Side-chain choices in a minibinder against a DUF427 protein

A site built from strands and loops poses a mixed chemical problem. Its exposed backbone and charged groups need partners to replace the water that binding removes, while its prolines and aromatic rings offer nonpolar surface to cover. Here the site belongs to a DUF427 domain-containing protein from Alphaproteobacteria, and the binder is a miniprotein of 89 residues. All structures and binding outcomes below are computed, and none is measured.

Target sequence: MASQCLDKDIKIRPAQGRVHVIYDGAEIASSLNALELDEPGAPLRIYLPREDVQPGILEASETKTVCPYKGEASYYTLKTLTATGPDQAWYYPDPCPLVEPIRDYLAFWGDRIEYRRSDV

Starting binder: DKLLEKIIEKFVEEAIKNNELKELLEFLEHLSNDDFVKGFKMLLERASKEQIEEFLRLLPMSKSINKNQELRELIYEAVDEFGVDFSFN

Computed backbone of the complex, before any changes:
Amino acid sequence: MASQCLDKDIKIRPAQGRVHVIYDGAEIASSLNALELDEPGAPLRIYLPREDVQPGILEASETKTVCPYKGEASYYTLKTLTATGPDQAWYYPDPCPLVEPIRDYLAFWGDRIEYRRSDV
Amino acid sequence: DKLLEKIIEKFVEEAIKNNELKELLEFLEHLSNDDFVKGFKMLLERASKEQIEEFLRLLPMSKSINKNQELRELIYEAVDEFGVDFSFN
């Protein structure tokens, strides 16, 4: 029951320009291939390909959550030289069909997370 | 039970009156899942649209609520019951 994929007017589109993710003052990701996920009733979320995230800062977490529209999310703790951010990154390894384009992409949220855009 | 429900109702009404939605969330997130949902439904029933939207913006930011799968399911049921758009992460 909790894993049903219900319908919702979710829109996914390429982000314009280069997306930068800053954690605790340091850039942890930079992508020309980020996706915007526009979900009714939720903040706009930016999902980035894994290869565009700095290596060595993602520590596996046991946390999982279920969205009835997107599926089960798995989490990472952000660990850098200066800070630890528990469960501040997540991804969908087996997303609902509606959001297939974000499969395995990473989104970031929480304390000390900042998104910036730059022109290519 | 009945005393706690009256306390919850008083908190909800004061939060609405004083526009203290963050303080309401901080109070409710310490309750059982069922009591959280009682207070949440009172808010959905009684608060202005703007206040409801403010409270809903705060929910995904609470780590304890976001990781509580049972409560997340109850919240999804409540917002559906009241015709309100909402999703977690």

Each round edits the best design so far and is judged against it.

Round 1. Asp80Glu lengthens an acidic side chain in binder helix 5. The starting design has no reliable placement on the target, so the aspartate's contacts are unknown. Set against that design, the variant is predicted to bind far better, and the edit is kept. Glu80 lies against target Leu6 and Tyr69 and hydrogen-bonds to the tyrosine. The extra methylene probably supplies the reach to cover this patch.

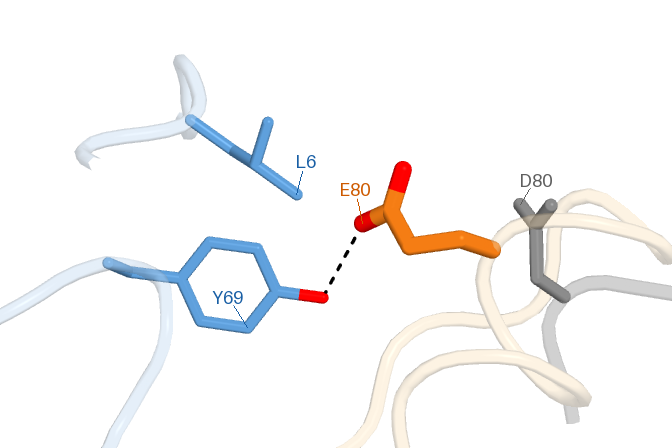
Asp80Glu beside target Leu6 and Tyr69, with the old side chain gray, the new one orange and target residues blue. Each close-up shows one of several predicted models, with close polar atoms joined by dashes; some don't hold up in repeat predictions, and the text doesn't count them.

Round 2. Asn89Lys changes the binder's last residue, which hydrogen-bonds to target Tyr75, rests on Trp90 and makes a backbone hydrogen bond to Lys70. The predicted effect on binding is unfavorable, and asparagine stays. Lysine keeps the backbone bond and touches both rings, but the Tyr75 hydrogen bond disappears, as does the bond from binder Phe88 to target Arg45. A short amide seems to seat the binder's tail better.

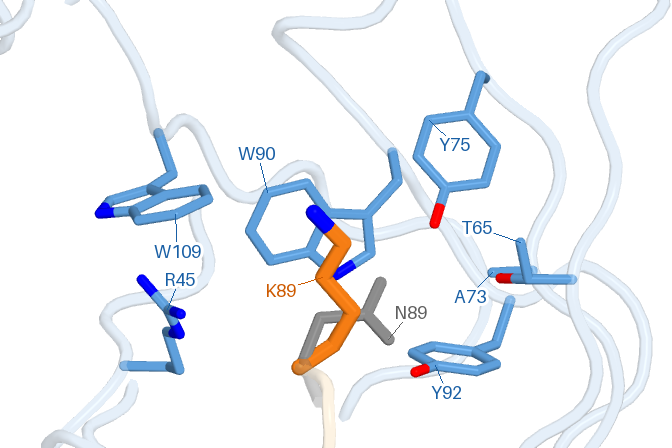
Asn89Lys among target Arg45, Tyr75, Trp90 and Tyr92.

Round 3. Tyr76Met replaces a helix 5 ring that covers target Cys67, Pro68 and Tyr69. In the prediction, binding holds about level, and tyrosine is retained. Methionine finds no lasting contact, and the binder sits differently. The contacts do not explain why this costs so little.

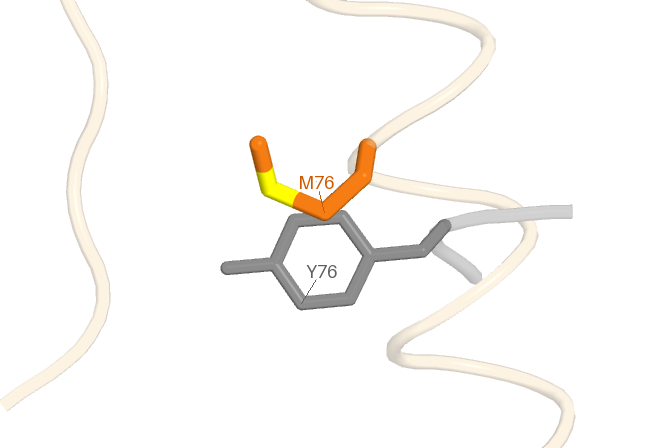
Tyr76Met, with the old binder laid onto the new pose and no target residue near enough to draw.

Round 4. Glu14Arg/Gln69Glu/Asn89Gln alters three binder positions. Glu14, in helix 1, has no regular partner. Gln69, in helix 5, touches target Thr65 and Val66 and hydrogen-bonds to the Val66 backbone, while binder Asn89 meets target Lys70, Tyr75 and Trp90. The edits leave a far weaker predicted binder and are dropped. No reliable complex emerges. Glutamate cannot donate a hydrogen bond as glutamine can, which may matter, but the edits cannot be separated.

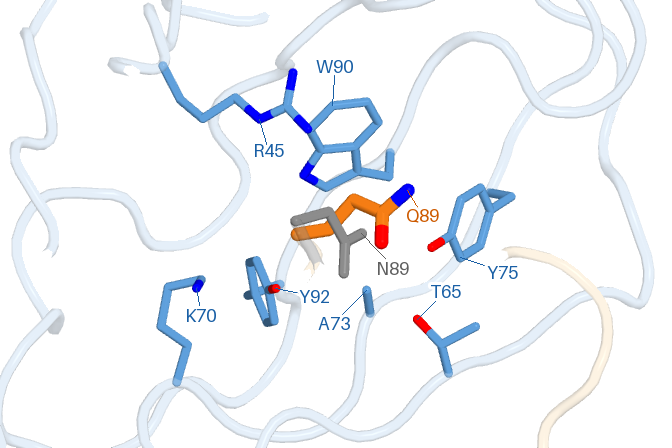
Asn89Gln with target Lys70, Tyr75 and Trp90.

Round 5. Asn19Asp/Glu54Ser/Asn89His changes a loop residue and a helix 4 residue, neither in steady contact, along with the asparagine bonded to target Tyr75. Modelled in complex, the variant appears far weaker and is set aside. His89 touches target Tyr75, Trp90 and Trp109 and makes backbone hydrogen bonds to Lys70 and Tyr92. However, the Tyr75 hydrogen bond is gone, binder Gln69 leaves target Thr65, and binder Ser87 loses its bond to target Lys70. The ring may displace the tail, although the other edits could contribute.

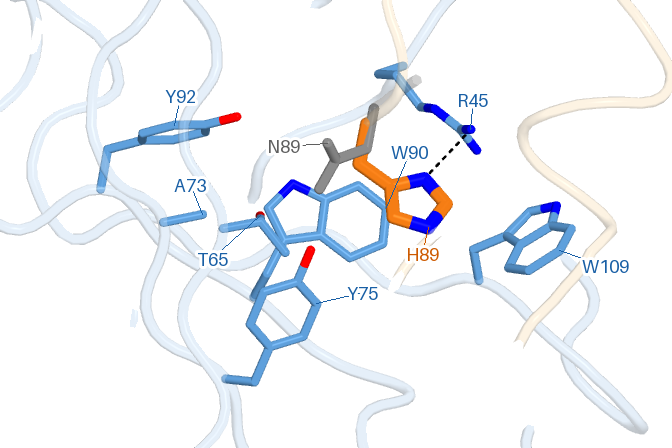
Asn89His with target Tyr75, Trp90, Tyr92 and Trp109.

Round 6. Arg72Ala truncates a helix 5 side chain that lies against target Thr65. Compared with the best design so far, its computed binding is far inferior, so arginine stays. Alanine only grazes target Pro68, and the binder shifts. New contacts form with target Leu6, Ala42 and Thr65, but binder Gln69 loses its Thr65 contact and Val66 hydrogen bond, and binder Tyr76 leaves target Cys67. The long arginine probably holds the helix in register.

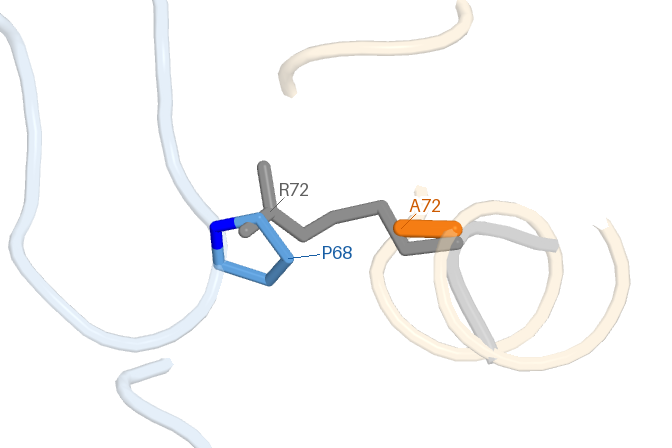
Arg72Ala near target Pro68, with the old binder laid onto the new pose.

Round 7. Asp85Gly removes a side chain in the binder's tail that rests on target Pro40. The prediction is strongly unfavorable, and the edit is discarded. The binder can no longer be placed with confidence. Glycine plausibly both sacrifices the contact and makes the tail more costly to order.

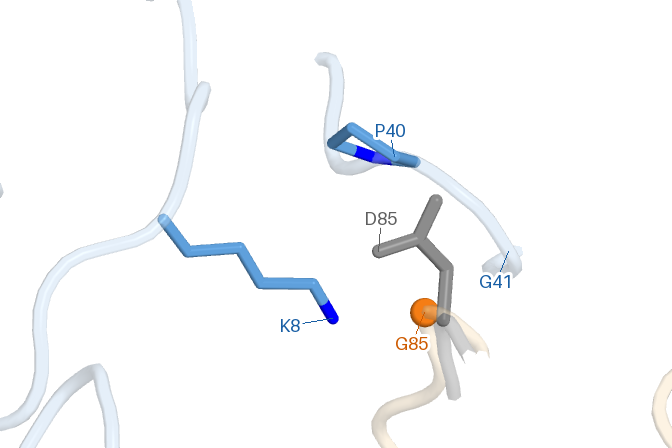
Asp85Gly with target Lys8, Pro40 and Gly41.

Round 8. Asp85Leu swaps the same aspartate, beside target Pro40, for a hydrophobic residue of similar shape. Predicted binding worsens greatly, and the edit is not kept. Leucine still touches Pro40, but binder Gln69, Tyr76 and Glu80 lose contact with target Thr65, Cys67 and Leu6, respectively. Nonpolar bulk in the tail may disturb the seating of helix 5.

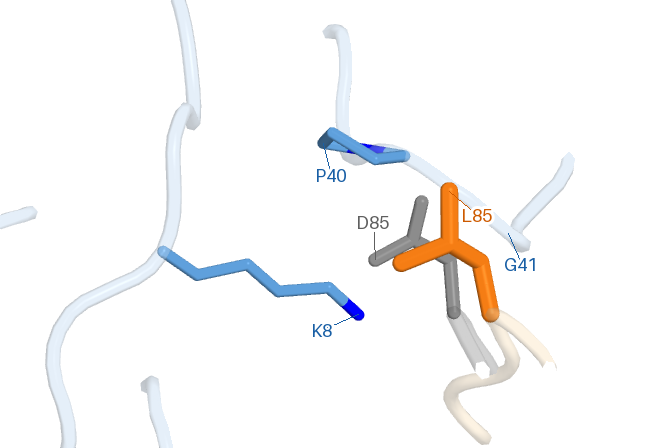
Asp85Leu with target Lys8, Pro40 and Gly41.

Round 9. Phe88His changes a tail residue whose backbone hydrogen-bonds to target Arg45. The edit leaves a binder expected to be much weaker, so phenylalanine remains. The variant has no dependable pose. Histidine could make the same backbone bond, so the larger, less polar phenyl ring may be needed to position the tail.

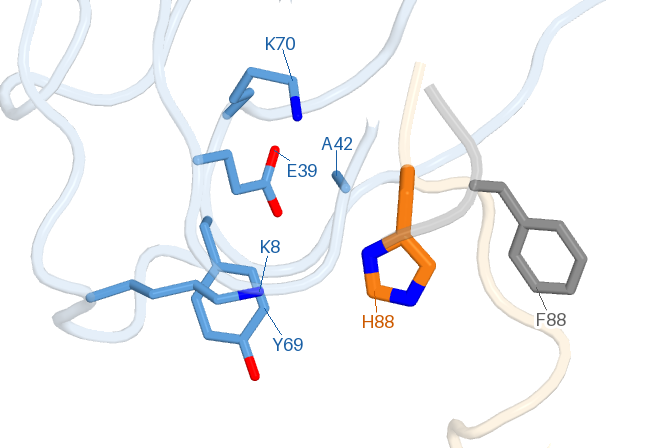
Phe88His among target Lys8, Glu39, Tyr69 and Lys70.

Round 10. Glu73Asp shortens a helix 5 side chain that has no persistent target contact. Modelled with the target, the variant seems a stronger binder, and the edit is carried forward. Aspartate has no persistent contact either, so the contacts leave the gain unexplained.

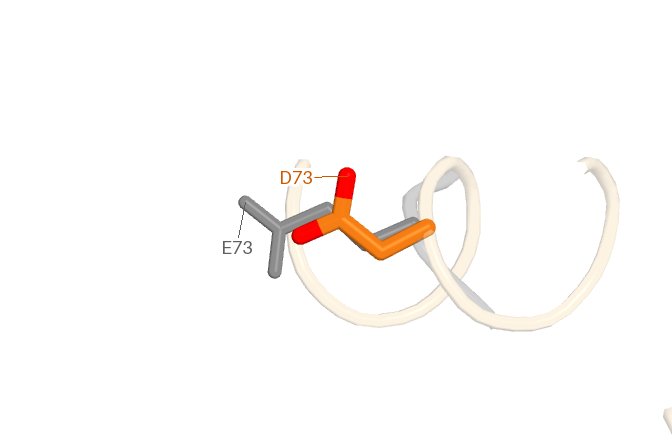
Glu73Asp, with no target residue near enough to draw.

Round 11. Lys67Asn/Tyr76Phe/Glu80Phe edits a loop lysine that touches target Thr63 and Asp87, plus the helix 5 residues covering target Leu6 and Cys67 through Tyr69. Against the best design so far, predicted binding is far inferior, and none of the edits is adopted. No convincing complex forms. Shortening the lysine, removing the hydroxyl or replacing glutamate with a rigid ring could each be responsible.

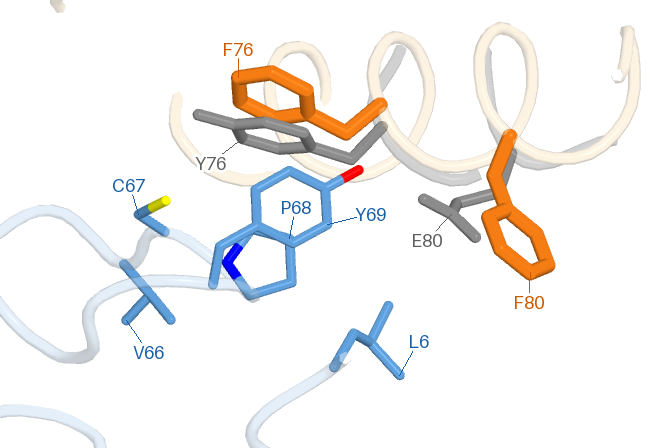
Tyr76Phe/Glu80Phe laid onto the earlier pose, near target Leu6, Cys67, Pro68 and Tyr69.

Round 12. Asp85Ala trims the aspartate on target Pro40 to a methyl group. The computed effect is unfavorable, and the best design so far stands. Alanine keeps the Pro40 contact, but binder Ser87 loses its hydrogen bond to target Lys70. Aspartate may help orient the tail, while alanine, less flexible than glycine and smaller than leucine, may disturb it less than they do.

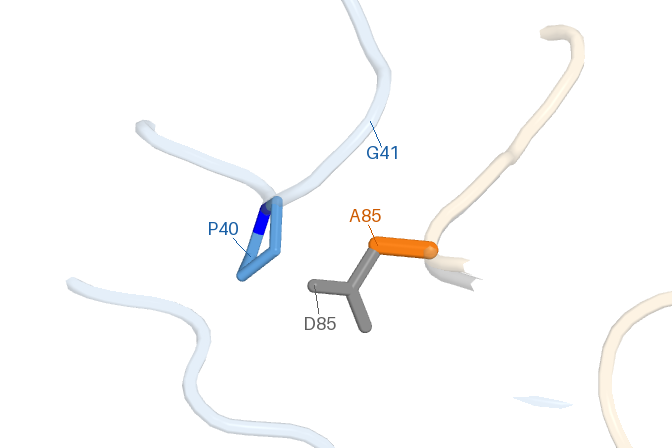
Asp85Ala beside target Pro40 and Gly41.

Round 13. Glu80Arg reverses the charge of the residue that touches target Leu6 and hydrogen-bonds to Tyr69. Modelled binding is about unchanged, and glutamate stays. Arginine keeps Leu6 but gives up Tyr69. Binder Pro60 settles against target Trp109, and binder Ser87 trades target Lys70 for Lys8. Since glutamate and arginine both serve where aspartate does poorly, length probably matters more than charge.

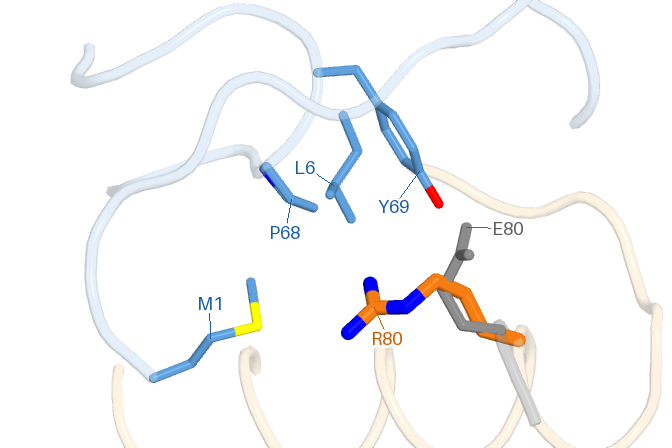
Glu80Arg with target Met1, Leu6, Pro68 and Tyr69.

Round 14. Pro60Leu/Met61His/Ser87Arg changes helix 4 and the tail. Binder Met61 lies on target Trp109, which Pro60 just brushes. Binder Ser87 hydrogen-bonds to target Glu39 and Lys70 and pairs backbone to backbone with Gly41. The edits leave a far weaker binder in the prediction and are rejected. Its position on the target becomes uncertain. Arginine may be too large for the serine's polar niche, though the helix 4 edits may share the blame.

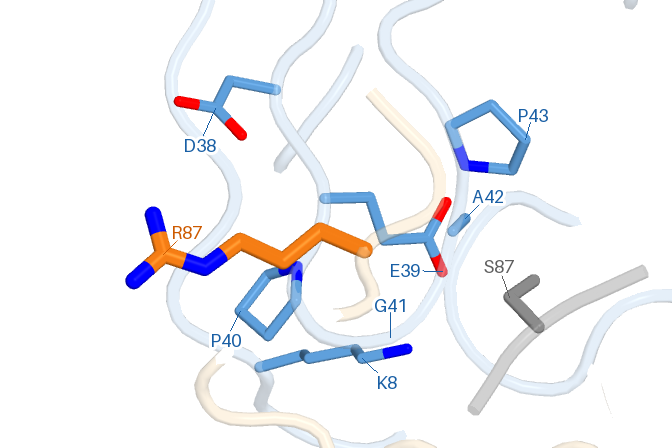
Ser87Arg laid onto the earlier pose, beside target Lys8 and Asp38 through Pro43.

Round 15. Gln69Val removes the helix 5 amide that lies along target Thr65 and Val66 and bonds to the latter's backbone. In the modelled complex the variant looks far weaker, so glutamine is kept. No well-defined pose remains. Valine is shorter, has no hydrogen-bonding side chain and suits helices less well, any of which could explain the loss.

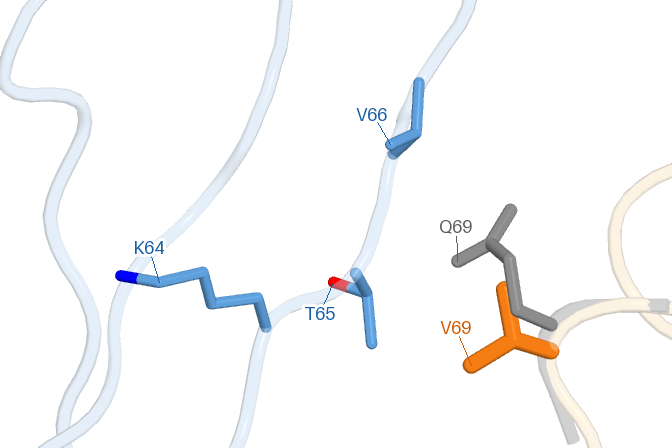
Gln69Val laid onto the earlier pose, with target Lys64, Thr65 and Val66.

Round 16. Pro60Arg/Asn66Pro/Asp85Ala replaces a helix 4 proline that brushes target Trp109, a loop asparagine that grazes target Thr65, and the aspartate on target Pro40. Set against the best design so far, the variant has superior predicted binding, and all three edits are kept. Arg60 hydrogen-bonds to the backbone of target Gly41 and rests on Pro43. Pro66 and Ala85 keep their predecessors' contacts, while binder Met61 leaves target Trp109. Because Asp85Ala alone is unfavorable in round 12, the gain probably comes from the arginine's contacts, a loop stiffened by proline, or both.

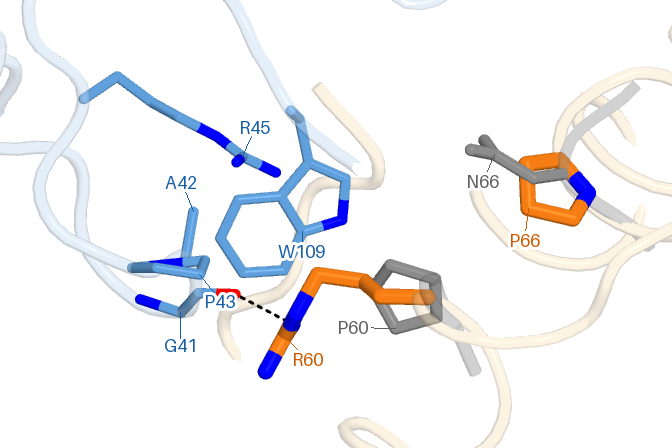
Pro60Arg/Asn66Pro with target Gly41, Pro43, Arg45 and Trp109.

Round 17. Phe86Trp enlarges a tail residue whose backbone hydrogen-bonds to target Lys8. The predicted effect is strongly unfavorable, and phenylalanine stays. The variant finds no trustworthy placement. The bulkier indole may keep the tail from lying close to the target.

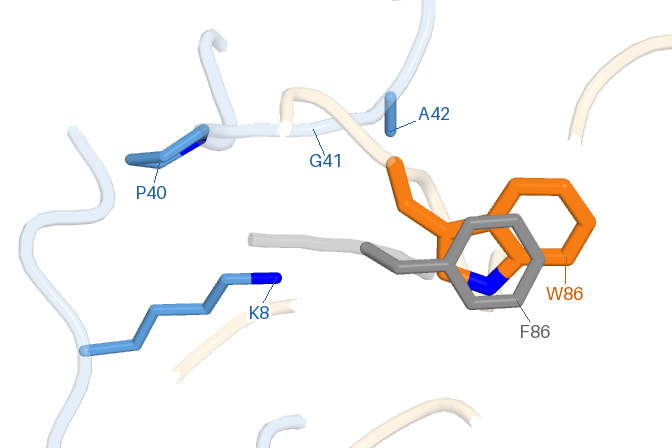
Phe86Trp laid onto the earlier pose, near target Lys8, Pro40, Gly41 and Ala42.

The best design overall comes from round 16 and carries Pro60Arg/Asn66Pro/Glu73Asp/Asp80Glu/Asp85Ala. It is predicted to bind far better than the start, with a confidently modelled interface.

Final binder: DKLLEKIIEKFVEEAIKNNELKELLEFLEHLSNDDFVKGFKMLLERASKEQIEEFLRLLRMSKSIPKNQELRDLIYEAVEEFGVAFSFN

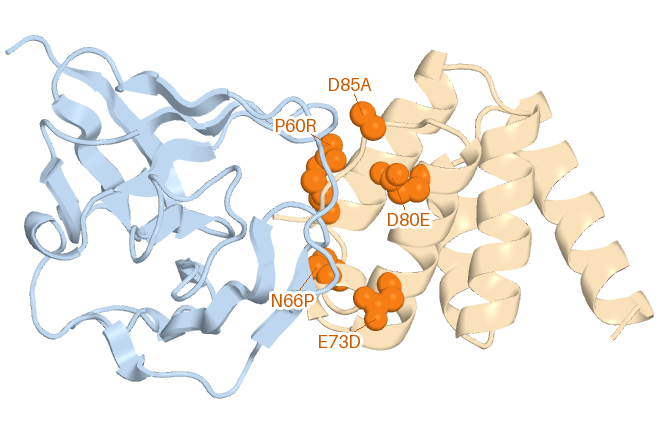
The final complex, with the target pale blue, the binder pale orange and side chains that differ from the start as orange spheres.

The predictions favor a binder that engages this target through helix 5 and the tail. On the helix, they favor Gln69 and Arg72, long polar side chains that cover target Thr65 and bond to the Val66 backbone. Valine at 69 or alanine at 72 is very costly. Position 80 needs a long, flexible side chain, of either charge, to reach target Leu6. Binder Tyr76 covers target Cys67 through Tyr69, although methionine does about as well in another pose, and aspartate is preferred to glutamate at 73.

In the tail, the predictions favor phenylalanine at 86 and 88, whose backbones bond to target Lys8 and Arg45, and asparagine at 89 for target Tyr75 and Trp90. Support for a small polar Ser87, for Lys67, and for Arg60 with Pro66 comes only from combined edits. The changes to avoid are glycine or leucine at 85, a larger ring at 86, a polar ring at 88, and edits at 69 or 89 that give up the amide's hydrogen bond.